The target is the sulfur carrier protein ThiS from an Akkermansiaceae bacterium.

Target sequence: MISASKISLIAKTARFPNNSLSGGNYFMKIHLNGNPHELEKPIHLADLLENIGFGGKPVVVELNEEAVFPRDYSKVIVEEGARVEVVTLAAGG

Starting binder, a minibinder of 85 residues: SEALLRHFLPLVRRFVRVMQDKNISPRERKKRIKNIIRIIDVAIDVAEKMAAKAKPEERRKIKAIIKLYRALRRKAQKAYDATPQ

Structure prediction before any mutation:
Amino acid sequence: MISASKISLIAKTARFPNNSLSGGNYFMKIHLNGNPHELEKPIHLADLLENIGFGGKPVVVELNEEAVFPRDYSKVIVEEGARVEVVTLAAGG
Amino acid sequence: SEALLRHFLPLVRRFVRVMQDKNISPRERKKRIKNIIRIIDVAIDVAEKMAAKAKPEERRKIKAIIKLYRALRRKAQKAYDATPQ
Repeated sequence: MISASKISLIAKTARFPNNSLSGGNYFMKIHLNGNPHELEKPIHLADLLENIGFGGKPVVVELNEEAVFPRDYSKVIVEEGARVEVVTLAAGG
Repeated sequence: SEALLRHFLPLVRRFVRVMQDKNISPRERKKRIKNIIRIIDVAIDVAEKMAAKAKPEERRKIKAIIKLYRALRRKAQKAYDATPQ
């Protein structure tokens, strides 16, 4: 449960105001482990994982119900409406 | 290795649900089985790398769980091959 809880906590504590500062409607929306998550623009899956604390960690990632091999994280783009599931395979402790 | 089992068991249930779903076409069932096989292959790849870095006792546990993933993969492959396109 640690990875799911950490992802959920990170998403909940990340600052996503209504973004008056950034001008509003440029944010794209994805789902990350069942929770809404906003991005400024499409990014590589590798960058998303790094941003949410899973860079280099032993995880299984599904993008739109399709598993992604770690070697492909930097080749795959997370776009508007994506569904990302991240599950850690390391012992949670 | 506990986290590996926590991933594996729901994956078995997911496979069973795919095989029991009467509301999807054979083509859609085949696609979903293929995705389950891909999930297994990714999980094995990650687990093999974990085993390579693990102490011998933990490595043995990881390898035992990899055998479970491989058994599920064999069943999923047979189901895939038996499912009409």

Everything here is computed, structures and outcomes alike: the verdicts are predictions of binding read from a model's own view of the interface, and nothing has been measured.

Choose one label for A3L, a swap in the binder's first helix: beneficial, detrimental, or neutral. Neutral, by prediction. In the parent sequence, the binder's A3 rests against the target's L89 and A90. L3 keeps both and reaches T88 and A91 as well. The larger nonpolar side chain finds more to touch, yet the extra contact seems to add little. The parent sequence stays as it is.

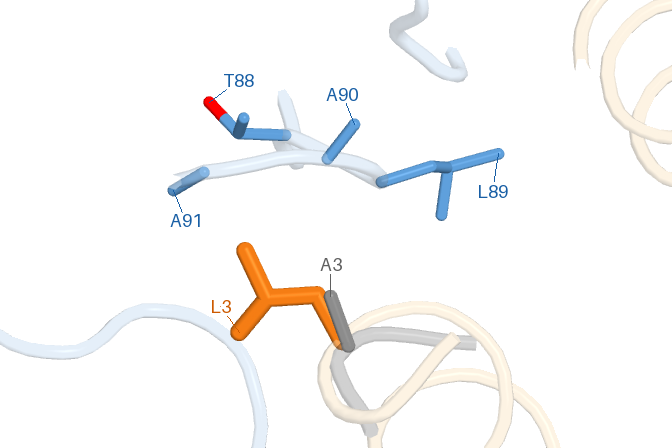
Close-up of A3L, with the old side chain gray, the new one orange and the target's T88, L89, A90 and A91 blue; the old binder is laid onto the new pose. These views use one predicted model apiece and draw its polar contacts as dashes; the text counts only contacts that most of the models share.

Were the binder to carry H7F, V42I and A43W together, how would it fare against the target relative to the parent sequence? Likely much worse. F7 holds the target's V87 and L89 and adds T88, and W43 leans on V60 and L89, which A43 only grazed. But I42 keeps just F69 of V42's four contacts, losing V60, A67 and V68 while gaining P70, and the whole pose shifts. A tryptophan is far bulkier than an alanine, so crowding is a plausible cause, though three swaps at once leave the blame unassigned. None is kept.

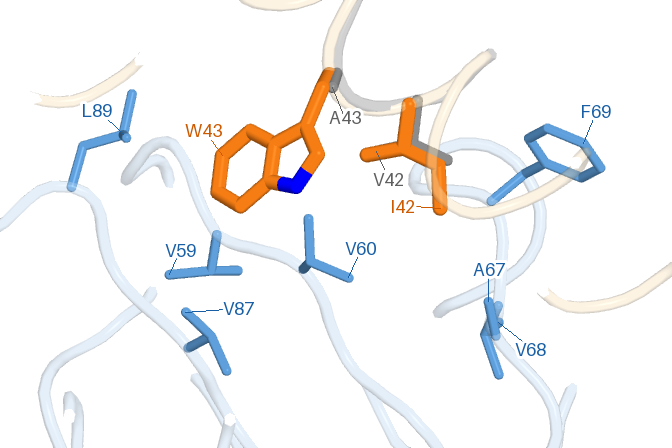
Close-up of V42I and A43W beside the target's V59, V60, A67, V68, F69, V87 and L89, with the old binder laid onto the new pose.

How does R38L, in the binder's second helix, look for binding? Poor; binding is predicted to deteriorate. The side chain of R38 hydrogen-bonds to the backbone of the target's A67 and lies against A67 and F69. L38 cannot make that bond and only skims E66, A67 and F69. The binder's N35 picks up a bond to the A67 backbone, but V42 lets go of V68. The likely cost is the lost polar contact, which leucine has no means to replace. R38 stays.

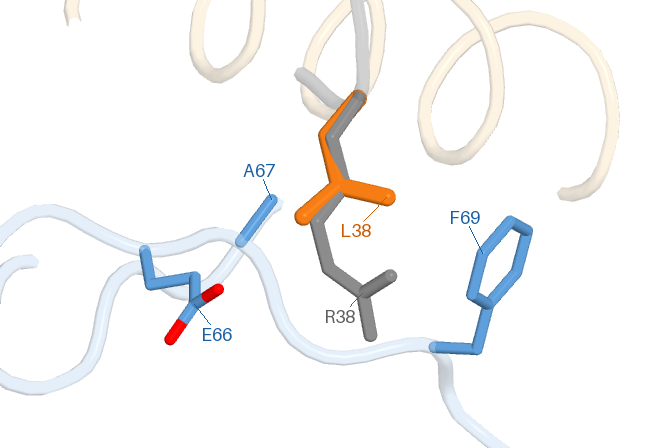
Close-up of R38L with the target's E66, A67 and F69.

Choose one label for R38I: beneficial, detrimental, or neutral. Detrimental, and by a wide predicted margin. I38 still touches the target's A67 and F69, so nonpolar contact at this position survives; what goes is the arginine's hydrogen bond. N35 again gains a bond to the A67 backbone, while V42 loses A67 and V68 and D45 loses F69. As a single swap, this points to position 38 itself: keeping the greasy contacts does not appear to make up for losing the arginine. The parent sequence is unchanged.

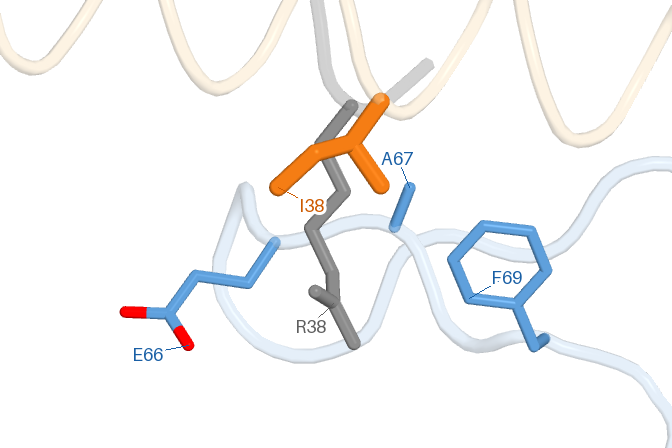
Close-up of R38I with the target's E66, A67 and F69.

Were the binder to carry L4E, N35D and R38V, how would it fare against the target relative to the parent sequence? Likely much worse. L4 sits against the target's L89, and E4 hardly meets it. N35 hydrogen-bonds to the backbone of E65, and D35 holds nothing steadily. V38 keeps only a faint touch on A67. The pose moves too: H7 gains V60 and A3 loses L89. Two new acids and one lost arginine make the binder more negative near the target's own E62, E65 and E66, so repulsion may contribute, but the three effects cannot be separated. All three swaps are dropped.

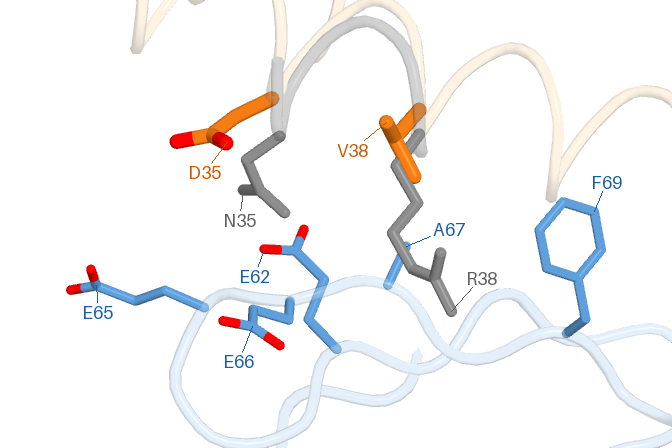
Close-up of R38V and N35D with the target's E62, E65, E66, A67 and F69.

How do R6W, H7M and R38L look for binding when made together? Very poor; a large loss is predicted. Position 6 has no steady contact with the target before or after. M7 gives up V87 and L89 for V60, and L38 stays on A67 and F69 without the arginine's hydrogen bond. Elsewhere A3 loses A90, V42 loses V68 and V46 loses P70. R38L is already predicted to hurt by itself, though less severely, so the other two swaps may add to the damage; which one does is not shown. The parent sequence carries on.

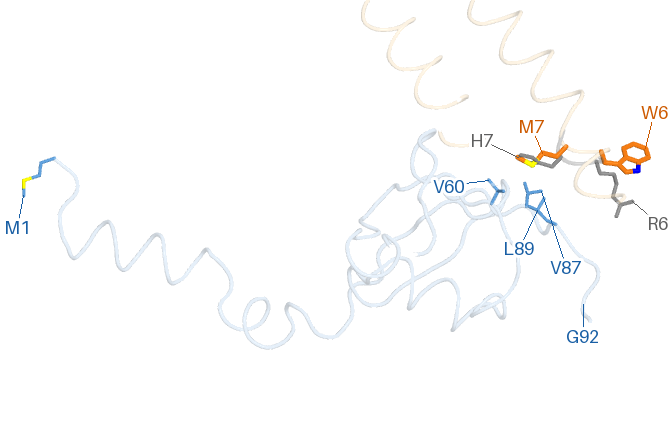
Close-up of H7M and R6W with the target's M1, V60, V87, L89 and G92.

Choose one label for V46R: beneficial, detrimental, or neutral. Detrimental, with a large predicted drop. In the parent sequence, V46 sits in the second helix against the target's P58, P70 and L89. With R46, the model no longer settles on how the two proteins fit together, so there are no new contacts to compare. Arginine is much longer than valine, and it may simply be too large for a spot enclosed by those three residues. V46 stays.

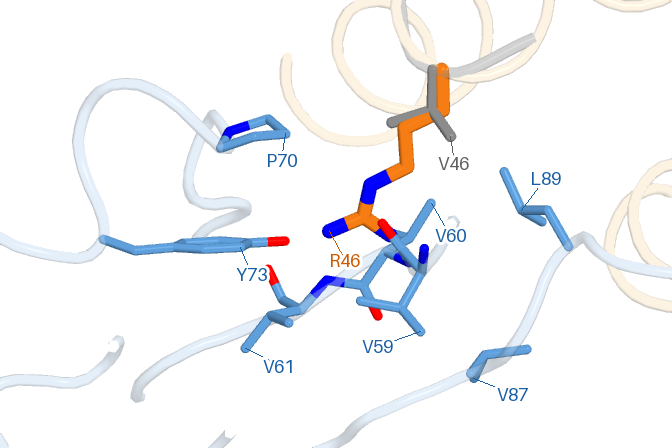
Close-up of V46R with the target's V59, V60, V61, P70, Y73, V87 and L89, the variant laid onto the earlier design's pose.

Were the binder to carry R38F, A43K and V46P, how would it fare against the target relative to the parent sequence? Likely much worse. Before the swaps, R38 bonds to the A67 backbone, A43 grazes V60 and L89, and V46 rests on P58, P70 and L89. Afterwards the predicted placement is too uncertain to read any contact from. Proline tends to kink or break a helix, and position 46 lies well inside one, so P46 is a reasonable suspect, but the other two swaps could share the fault. Nothing is carried forward.

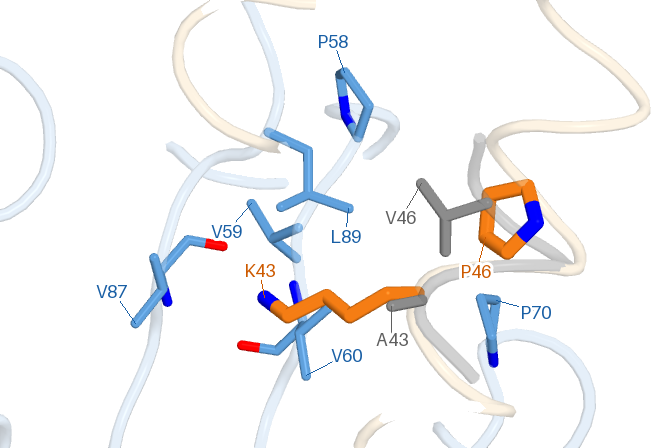
Close-up of V46P and A43K with the target's P58, V59, V60, P70, V87 and L89, the variant laid onto the earlier design's pose.

How does D45L look for binding? Promising: binding is predicted to improve. In the parent sequence, D45 lies against the target's F69; L45 turns to P70 instead. N35 now hydrogen-bonds to E62 and to the A67 backbone as well as to that of E65, and it touches E66. There are losses too, since V42 drops A67 and V68 and V46 drops P70. The likely gain is one of polarity: a nonpolar leucine suits a neighborhood of F69 and P70 better than a charged aspartate. D45L is kept and becomes part of the parent sequence.

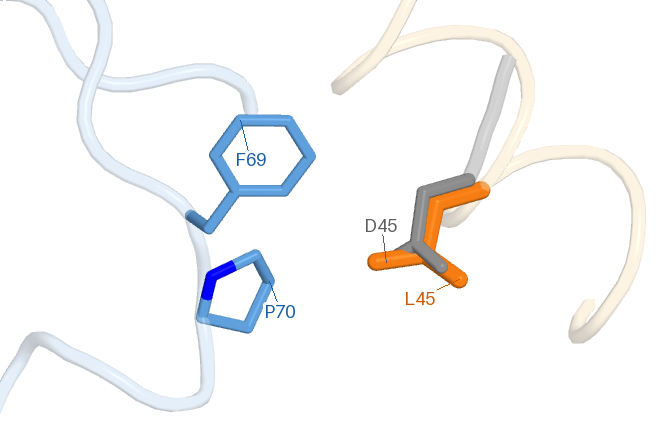
Close-up of D45L with the target's F69 and P70.

Choose one label for L4M, N35L and I39L, made together on that new parent: beneficial, detrimental, or neutral. Beneficial, by prediction. M4 stays on the target's L89, and L39 stays on E62 and A67 just as I39 did. L35 changes most, trading N35's hydrogen bonds for contact with E65, E66 and A67. Around them, H7 adds V60 and M50 adds A90, while R38 lets go of A67's backbone and of F69 and is now paired with the acidic E66. Wider nonpolar contact may outweigh the lost hydrogen bonds, but no single swap can claim the gain. All three join D45L in the parent sequence.

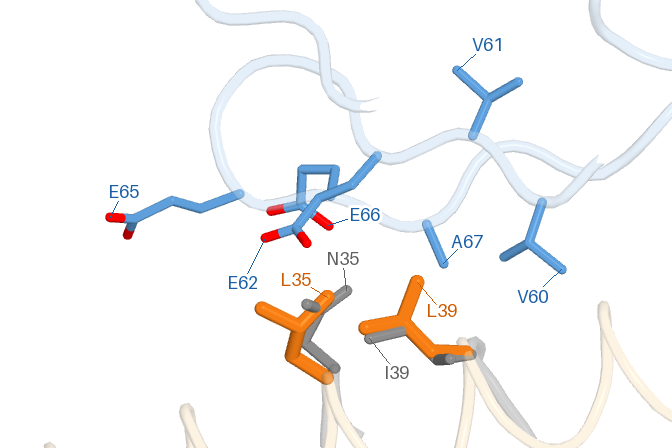
Close-up of N35L and I39L with the target's V60, V61, E62, E65, E66 and A67.

Were the binder to carry L35R, V42I and M50N, how would it fare against the target relative to the parent sequence? Likely much worse, even though R35 forms salt bridges with the target's E65 and E66. I42 gives up V60 but touches A67, V68 and F69. N50 keeps P58 and loses L89 and A90. R38 recovers its bond to the A67 backbone and its contact with F69, whereas D41 leaves F69 and L45 leaves P70. Polar asparagine is a weaker partner than methionine for L89 and A90, which may be part of the cost. The new salt bridges evidently do not rescue the set, and it is set aside.

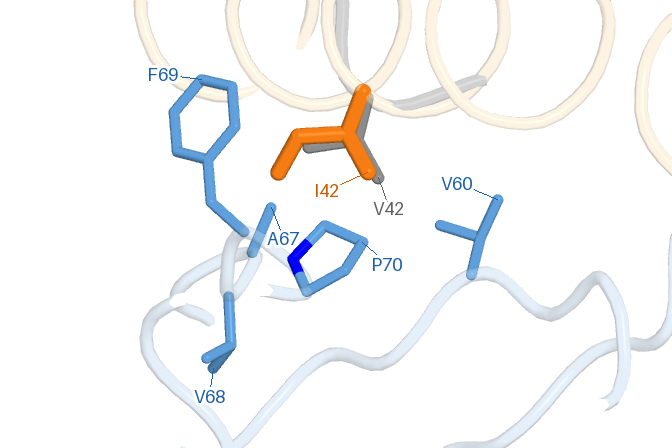
Close-up of V42I with the target's V60, A67, V68, F69 and P70, the old binder laid onto the new pose.

How do R38M, L39I and V46A look for binding? Very poor; a steep fall is predicted. The parent sequence has R38 in a salt bridge with the target's E66, L39 on E62 and A67, and V46 on P58 and L89. With the three swaps, the model cannot place the binder with any assurance, so their new contacts are unknown. Methionine carries no charge and cannot pair with E66, a likely loss, though not one separated from the others. The parent sequence holds.

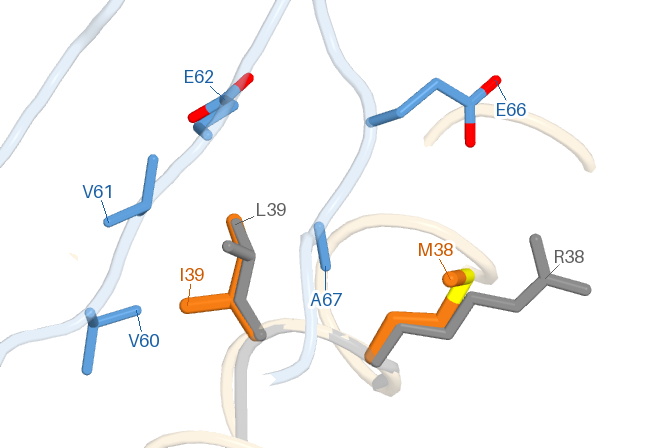
Close-up of R38M and L39I with the target's V60, V61, E62, E66 and A67, the variant laid onto the earlier design's pose.

Choose one label for A3T: beneficial, detrimental, or neutral. Neutral, by prediction. A3 touches the target's L89 and A90, and T3 touches both plus T88. Threonine is only a little larger than alanine, and the added contact seems to change little at this end of the first helix. A3 is retained.

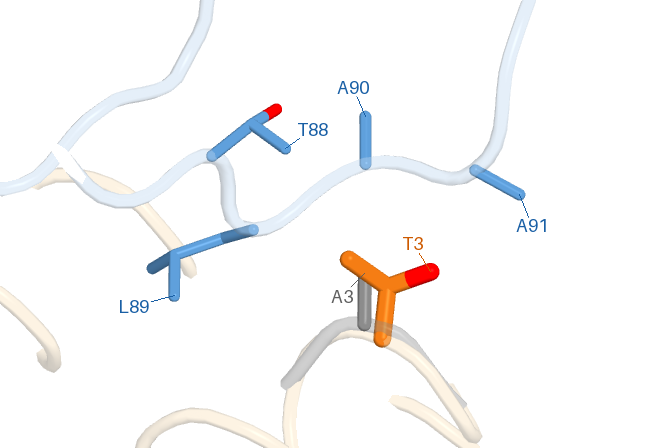
Close-up of A3T with the target's T88, L89, A90 and A91.

Were the binder to carry V42A, V46I and M50E, how would it fare against the target relative to the parent sequence? Likely worse. A42 keeps F69 but no longer reaches V60. I46 does the opposite, holding P58 and L89 and adding V60 and P70. E50 keeps P58 but loses L89 and A90, and L45 loses P70. A shorter side chain at 42 and a charged one at 50 both give up nonpolar contact, which may outweigh what I46 gains. The swaps are not separated, and none is kept.

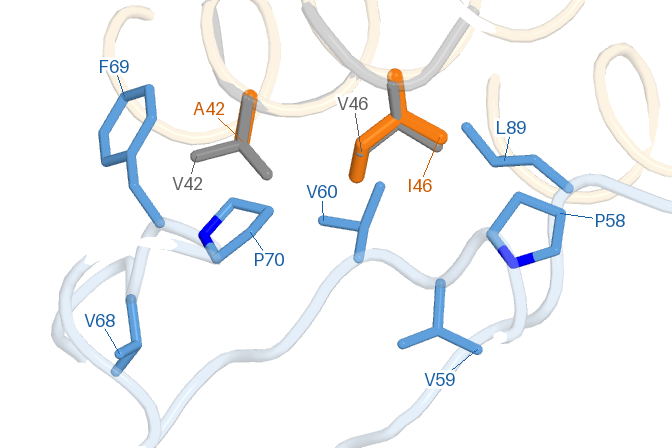
Close-up of V46I and V42A with the target's P58, V59, V60, V68, F69, P70 and L89.

How do A3V, R38V and D41N look for binding? Poor; binding is predicted to weaken. V3 adds the target's T88 and A91 to A3's contacts. V38 touches A67 and F69 but loses R38's salt bridge with E66. N41 only brushes F69, where D41 had rested, and L45 moves from P70 to F69. Valine has no charge to offer E66, so position 38 is the likeliest source of trouble, though the trio is not pulled apart. The parent sequence is untouched.

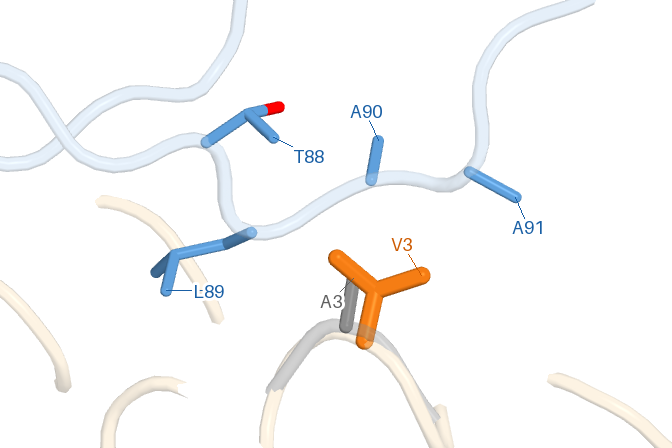
Close-up of A3V with the target's T88, L89, A90 and A91, the old binder laid onto the new pose.

Choose one label for A3M, R14H and A47V: beneficial, detrimental, or neutral. Detrimental, with a large predicted loss. M3 keeps L89 and A90 and adds T88, and V47 grazes L89 much as A47 did. R14, however, forms a salt bridge with the target's E62, and H14 meets nothing steadily. L35 also loses A67, and L39 loses E62. Histidine is shorter than arginine and mostly uncharged at neutral pH, so the missing salt bridge is a fair suspect within the group. R14 stays, as do A3 and A47.

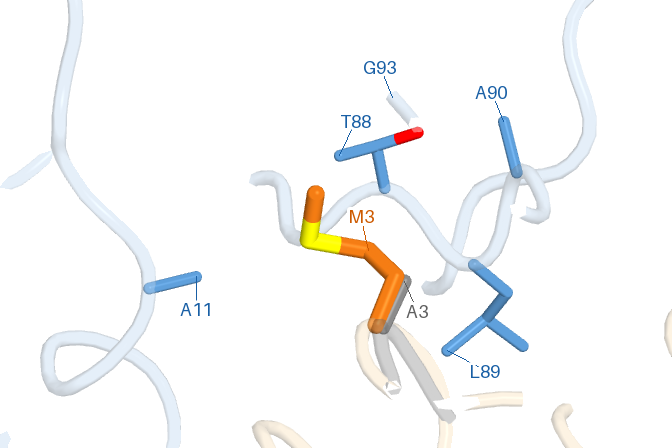
Close-up of A3M with the target's A11, T88, L89, A90 and G93, the old binder laid onto the new pose.

Were the binder to carry R14M, D41N and A43Q, how would it fare against the target relative to the parent sequence? Likely much worse. The contacts at stake are R14's salt bridge with E62, D41's place against F69 and A43's light touch on V60 and L89. What replaces them cannot be said, because the predicted arrangement is not trustworthy. Methionine is uncharged and cannot pair with E62, which may matter here, but the other swaps remain possible culprits. All three are dropped.

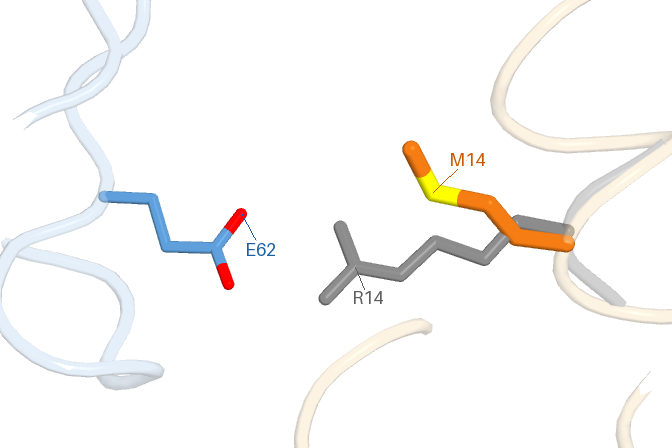
Close-up of R14M with the target's E62, the variant laid onto the earlier design's pose.

How do V42I, V46A and M50A look for binding? Very poor; a large loss is predicted. I42 actually gains, touching A67 and V68 besides V60 and F69, and A46 still meets P58 and L89. A50 is the clear change: M50 rests on P58, L89 and A90, and alanine holds none of them steadily. Its side chain is probably too short to reach, although the set does not isolate that effect. The parent sequence keeps V42, V46 and M50.

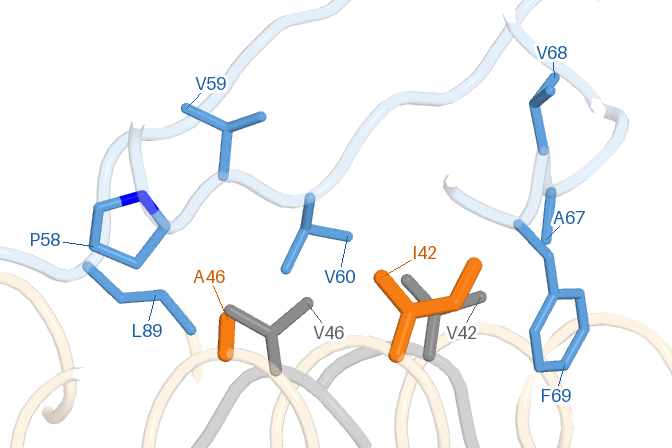
Close-up of V42I and V46A with the target's P58, V59, V60, A67, V68, F69 and L89.

Choose one label for V46E: beneficial, detrimental, or neutral. Neutral, by prediction. V46 touches the target's P58 and L89, and E46 keeps only P58. A charged side chain that drops a nonpolar contact might be expected to cost something, and the contacts do not explain why it seems not to. V46 remains.

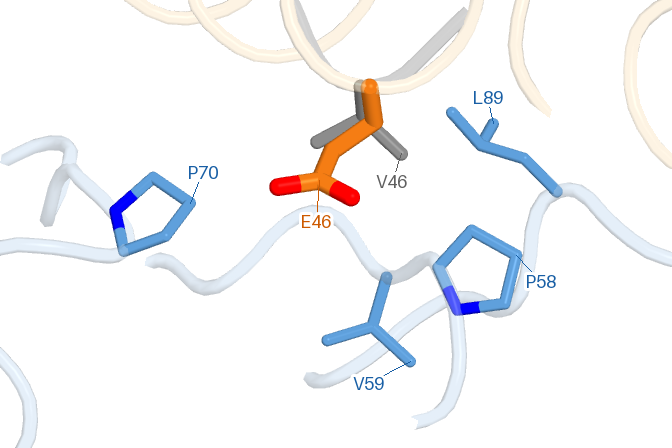
Close-up of V46E with the target's P58, V59, P70 and L89.

The best design is therefore the starting binder with L4M, N35L, I39L and D45L, and it is predicted to bind far better than the start.

Final binder sequence: SEAMLRHFLPLVRRFVRVMQDKNISPRERKKRIKLIIRLIDVAILVAEKMAAKAKPEERRKIKAIIKLYRALRRKAQKAYDATPQ

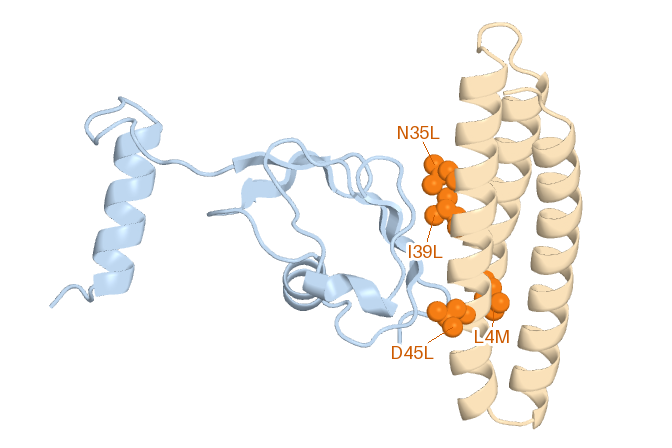
The whole final complex, with the target pale blue, the binder pale orange and the side chains that differ from the start shown as orange spheres.

What does this target want from a binder? The predictions favor two kinds of side chain, matched to two kinds of surface. Against the acidic E62 and E66, they favor arginine at binder positions 14 and 38. The case for R38 is the firmer one, since leucine and isoleucine each hurt there alone; R14 was replaced only within losing groups.

Against the target's nonpolar residues, among them V60, F69, P70, L89 and A90, they favor nonpolar side chains. Leucine at 45 in place of aspartate is the one gain tied to a single swap. Leucine at 35 and 39 and methionine at 4 arrived together, so their separate worth is unknown. Methionine at 50 looks valuable, as asparagine, glutamate and alanine there all lose contact with L89 and A90, though always in company. Valine at 42 is best left alone on similar, unisolated evidence.

Position 3 is forgiving: leucine and threonine do about as well as alanine. Position 46 is harder to read, because arginine is strongly disfavored in the starting binder while glutamate is tolerated in the improved one. The predictions advise against giving up R38, against proline inside the second helix, and against assuming that more contacts, or even new salt bridges, will mean better binding.